# Designing a nanobody against a Paenibacillus DUF4085 family protein

Target: MPGEIHSRVQFHDCTVTELLTGEEAVIRFDTSGGFTNMNKLTLIAPEIIKREGEIVGSYWLYQELYRIDNGYELHVLFYGENMPELIVRCEDILAEEE

Starting nanobody, numbered sequentially along the chain: QVQLVESGGGLAKPGGSLRLSCVATGTIDIVITMGWYRQAPGKDRELVAEIPPRNITKYADSVKGRFTISRDDAKNAVYLQMSDLKSEDTAVYYCNINLARPSYYSFEFYSYWGQGTRVTVSS

All structures and binding outcomes here are computed, and none has been measured.

## CDR3 and the target's strands

Binder S106 grazes target K50 and E85, while F109 rests on target L77 and M83. What happens with S106Q and F109W?

Prediction: The pair is expected to reduce affinity. No reliable pose emerges, so the cause is unclear.

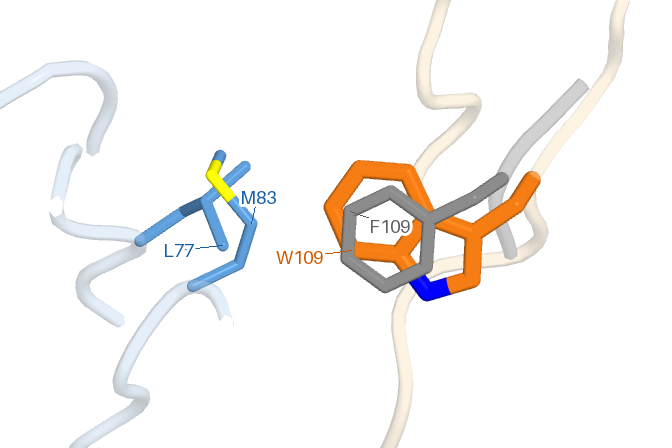
F109W near target L77 and M83, with the old side chain gray, the new one orange and target residues blue. Each close-up shows one of several predicted models, with close polar atoms joined by dashes; the description keeps to bonds found in a majority of the models.

Binder P102 contacts target Y62 and E64. Binder Y105 lies against target I49, E73, H75 and I87 and hydrogen-bonds to K50 and R89. How do P102F and Y105F fare?

Prediction: Affinity is expected to stay about level, and neither change is kept. F102 adds contact with target Y66 and H75, while F105 only brushes K50 and I87, so gain and loss may cancel.

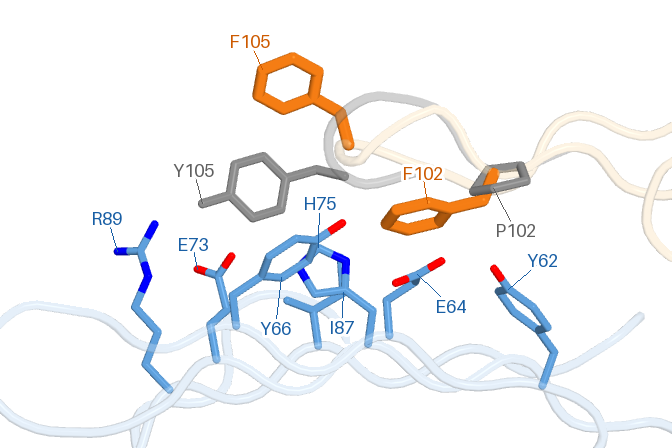
P102F and Y105F among target Y62, Y66, H75, I87 and R89.

In CDR1, binder I30 leans on target L61 and Y62. What if I30T accompanies F109W, at the contact with target L77 and M83?

Prediction: This variant is expected to reduce affinity sharply, and its pose is uncertain. Both variants carrying tryptophan lose ground, hinting at crowding, but neither isolates it.

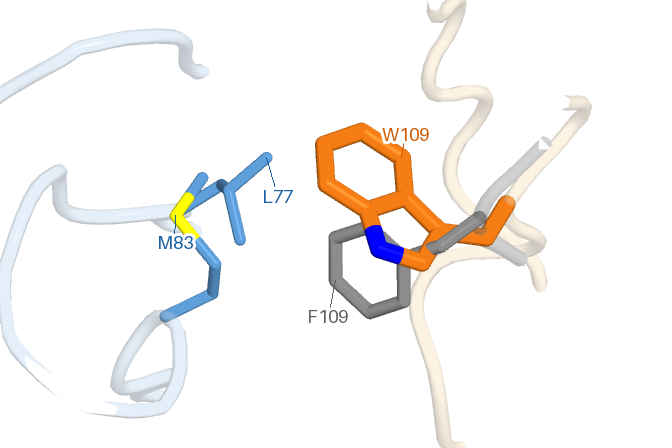
F109W beside target L77 and M83.

Binder F107 nestles among target Y62, V76, L77 and E85. Can F107E take its place?

Prediction: A large reduction in affinity is expected. There is no dependable pose, but a carboxylate probably suits neither the nonpolar neighbors nor acidic E85.

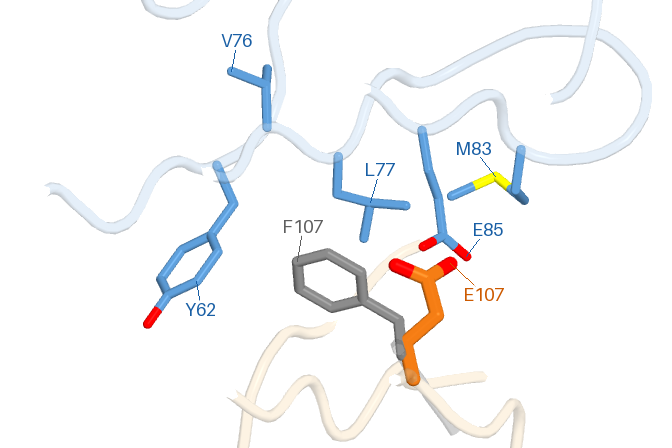
F107E laid onto the earlier design's pose, near target Y62, V76, L77 and E85.

What about Y105R with F107Y, replacing the tyrosine near target E73 and R89 and the phenylalanine on target Y62 and L77?

Prediction: These changes are expected to enhance affinity, and the variant becomes the working design. R105 forms a salt bridge with target E73, despite nearby positive R89. Y107 keeps most of the ring's packing and hydrogen-bonds to target E64. Either new polar link could contribute.

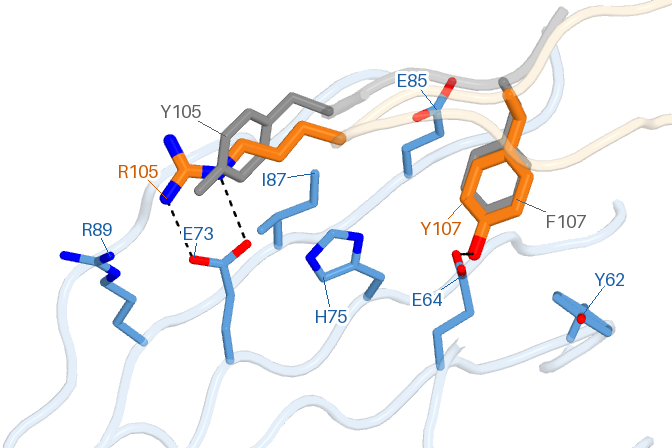
Y105R and F107Y with target Y62, E64, E73, E85 and R89.

## CDR1 and CDR3 across the sheet

Does I30M alter the binder's hold on target L61 and Y62?

Prediction: Little difference in affinity is expected, so isoleucine stays. M30 touches only Y62. Binder V31 gains a backbone hydrogen bond to that residue while P102 and Y107 lose their packing on it, perhaps an even trade.

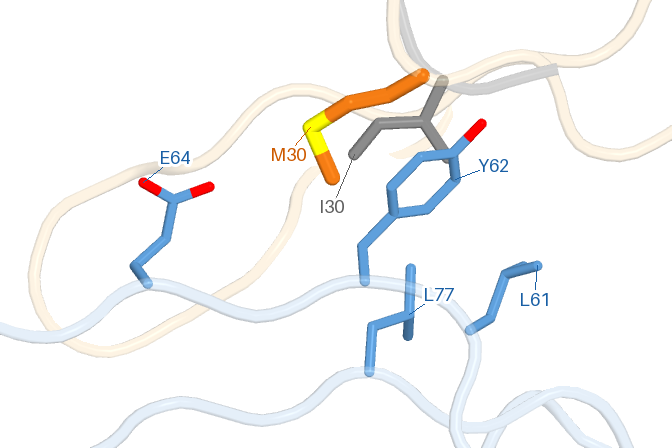
I30M near target L61 and Y62.

Is the smaller I30V enough for the same two target residues?

Prediction: Affinity is expected to be essentially unchanged, and the change is not adopted. V30 still reaches L61 and Y62, suggesting that isoleucine's extra carbon matters little.

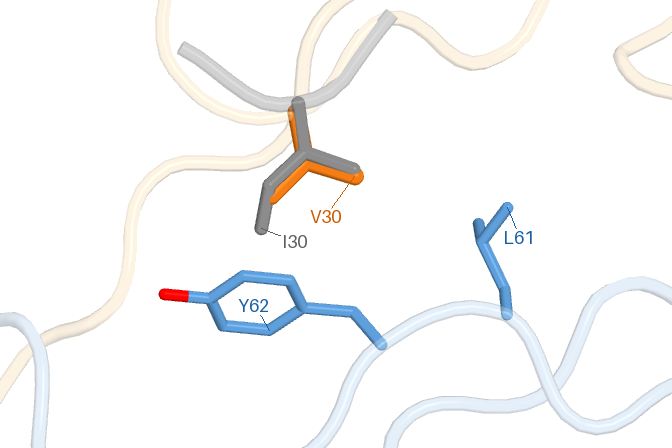
I30V against target L61 and Y62.

Binder P102 sits on target Y62 and E64, and F109 on target L77 and M83. What follows from P102E and F109L?

Prediction: Together they are expected to reduce affinity. E102 hydrogen-bonds to target Y66 and H75 but approaches negative E64, which loses its bond to binder Y107. L109 retains only M83. Repulsion, thinner packing or both may be responsible.

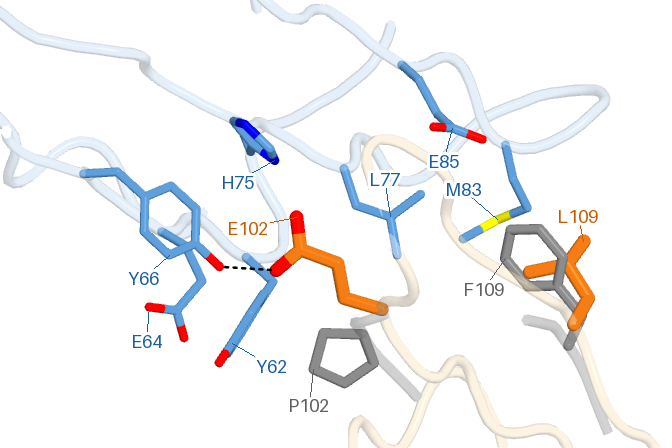
P102E and F109L near target E64, Y66, H75, L77 and M83.

Binder S106 makes only glancing contact with target K50 and E85. What does S106G do?

Prediction: No appreciable shift in affinity is expected, and serine remains. G106 also barely meets the target. Binder Y107 gains a backbone hydrogen bond to target E85, possibly offsetting losses that include the R105 salt bridge.

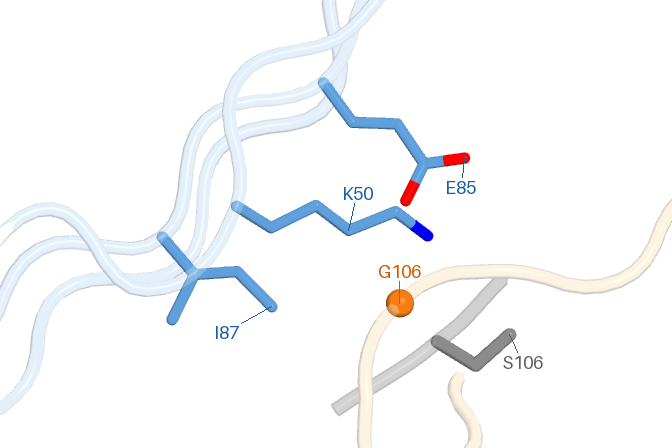
S106G near target K50, E85 and I87.

Binder I30 contacts target L61 and Y62, and T33 contacts target Y79. How does I30T combine with T33F?

Prediction: Affinity is expected to fall steeply, with no trustworthy pose. Threonine may be too polar at 30, which would fit both variants containing it, or phenylalanine too bulky at 33.

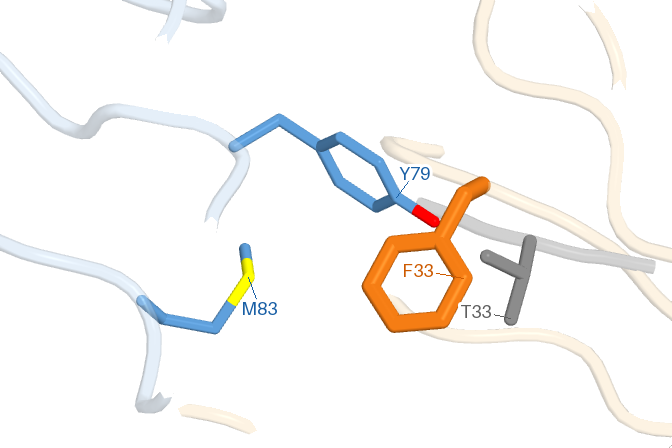
T33F near target Y79 and M83.

## CDR2 and CDR3 around target Y59, Y79 and E73

Binder R54 lies on target D13 and Y59, hydrogen-bonding to T15 and the D13 backbone. Binder R105 pairs with target E73. What comes of R54V and R105S?

Prediction: The variant is expected to reduce affinity. V54 adds packing on target Y79 but drops those hydrogen bonds. S105 offers just a backbone bond to target K50, and binder Y107 loses its bond to E64. The missing polar links could explain the decline.

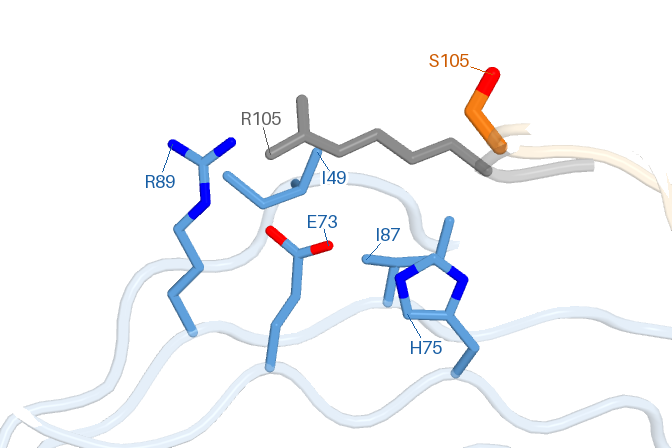
R105S near target I49, E73, I87 and R89.

Binder Y107 packs on target Y62, L77 and E85 and bonds to E64. What if Y107L joins R54Y, at the site by target D13, T15 and Y59?

Prediction: Much lower affinity is expected. Y54 rests on target Y59 and Y79, while L107 loses Y62 and E64. Losing the ring and hydroxyl at 107 is a plausible cause, though not isolated.

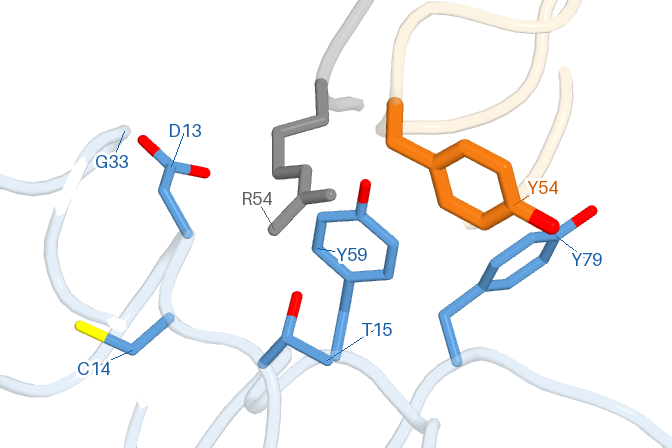
R54Y near target D13, T15, Y59 and Y79.

Binder E50 and A100 scarcely reach target Y79 and L77, respectively. What is the effect of E50W with A100P?

Prediction: They are expected to reduce affinity greatly, and the complex cannot be placed confidently. Added bulk or a constrained backbone might distort the loops.

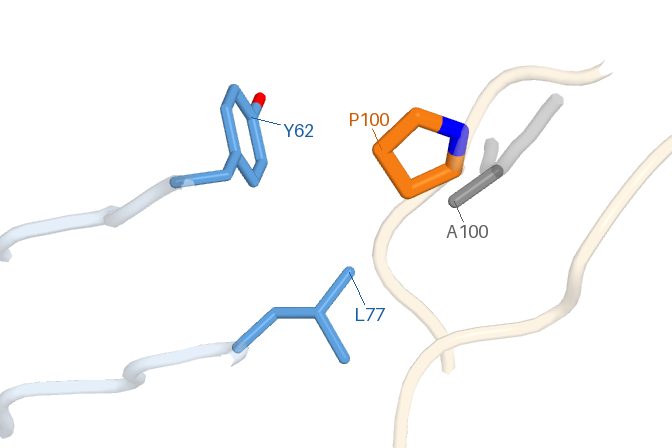
A100P near target Y62 and L77.

Binder P102 touches target Y62 and E64, whereas Y104 has no consistent partner. Where do P102R and Y104W lead?

Prediction: This pair is expected to enhance affinity and is carried into the working design. R102 forms salt bridges with target E4 and E64 and hydrogen-bonds to Y62. W104 spreads over target P2, Y66, E73 and H75. Complementary charge and broader packing may both help.

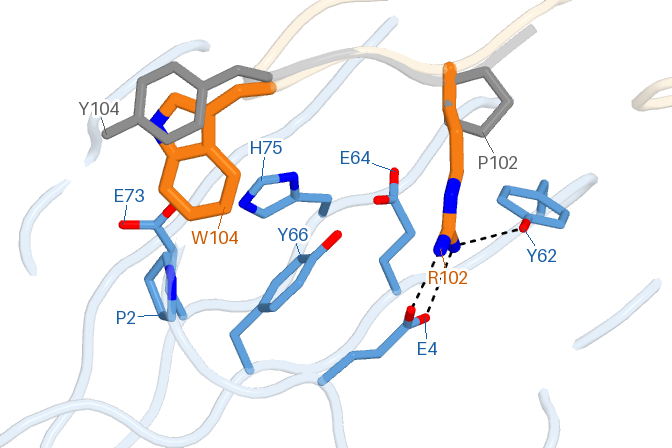
P102R and Y104W with target P2, E4, Y62, E64, Y66, E73 and H75.

## The three loops near target Y59 and Y62

Binder I30 now touches just target Y62, and Y107 still packs on Y62, L77 and E85 and bonds to E64. How do I30M and Y107F perform?

Prediction: A major drop in affinity is expected. M30 keeps Y62, but F107 loses both Y62 and E64 while gaining V76. Since I30M alone was neutral in an earlier design, suspicion falls on the missing hydroxyl.

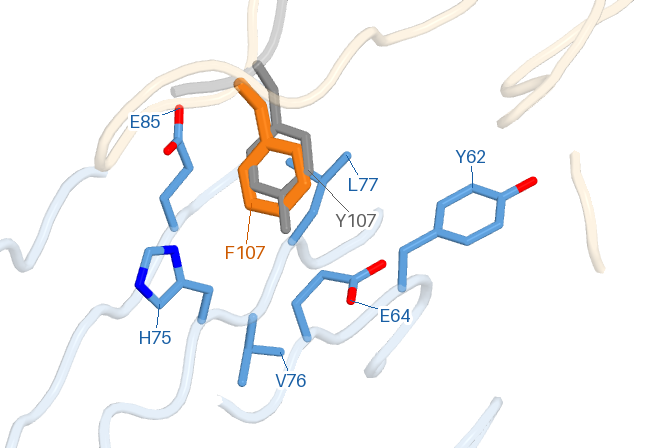
Y107F among target Y62, E64, V76, L77 and E85.

Binder P53 fits against target Y59, L61 and Y79. What does P53R bring?

Prediction: It is expected to reduce affinity substantially. R53 gains a salt bridge with target D13 but leaves L61 and Y79, and binder R54 loses hydrogen bonds to target T15 and Y59. Proline's compact shape probably positions this loop.

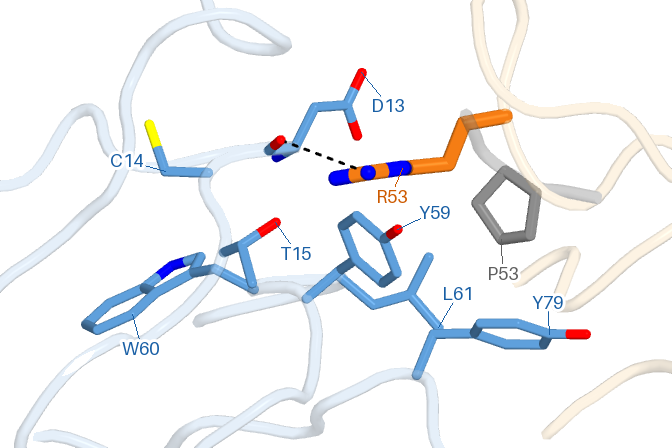
P53R near target D13, Y59, L61 and Y79.

Binder R54 packs on target D13 and Y59 and hydrogen-bonds to T15 and Y59. What happens when R54D reverses its charge?

Prediction: The change is expected to enhance affinity and is kept. D54 rests on target Y59 and Y79, binder P53 gains a backbone hydrogen bond to Y59, and I30 reaches target L77. The loops may settle better, but the contacts do not explain a preference for aspartate, since valine and tyrosine also reached Y79.

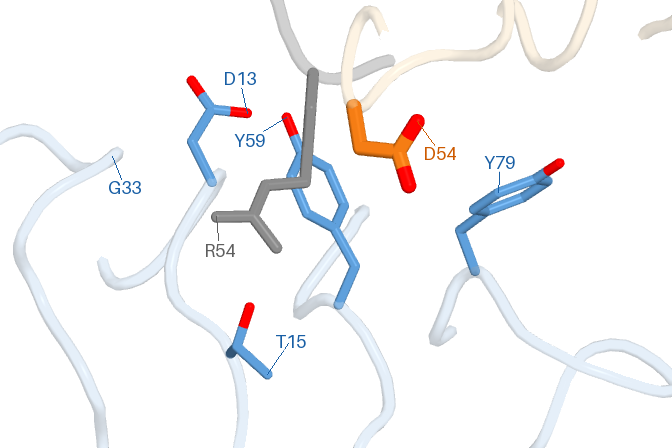
R54D near target D13, T15, Y59 and Y79.

## The whole interface

The best design carries R54D, P102R, Y104W, Y105R and F107Y, and is predicted to bind far more strongly than the start, with a confidently modelled interface.

Final sequence: QVQLVESGGGLAKPGGSLRLSCVATGTIDIVITMGWYRQAPGKDRELVAEIPPDNITKYADSVKGRFTISRDDAKNAVYLQMSDLKSEDTAVYYCNINLARRSWRSYEFYSYWGQGTRVTVSS

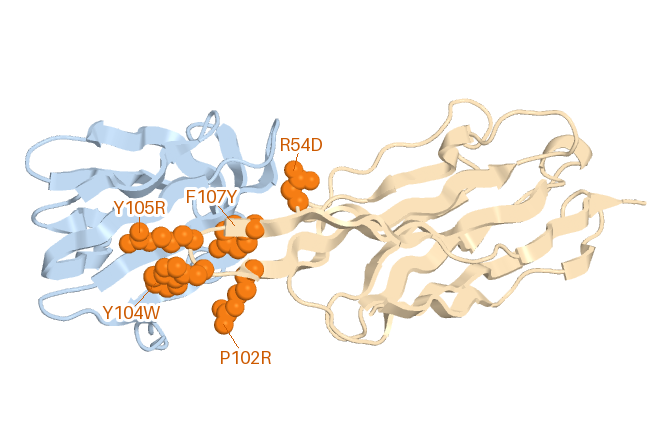
The final complex, with the target pale blue, the binder pale orange and side chains that differ from the start as orange spheres.

The predictions favor a nonpolar core on target L61, Y62, L77, Y79 and M83, supplied by binder I30 (valine or methionine is tolerated), I32, P52, P53 and F109. Short D54 is preferred to arginine beside target Y59 and Y79.

In CDR3, they favor side chains that complement the target's acids: R102 for E4 and E64, R105 for E73, and Y107, with its ring on Y62 and L77 and its hydroxyl toward E64. Broad, aromatic W104 covers the patch around target P2, Y66 and H75. These four arrived in pairs, so their individual shares are uncertain.

The clearest changes to avoid are glutamate at binder 107 and arginine at 53. Combined changes also argue for caution with threonine at 30, negative charge at 102, removing the hydroxyl at 107, and resizing F109.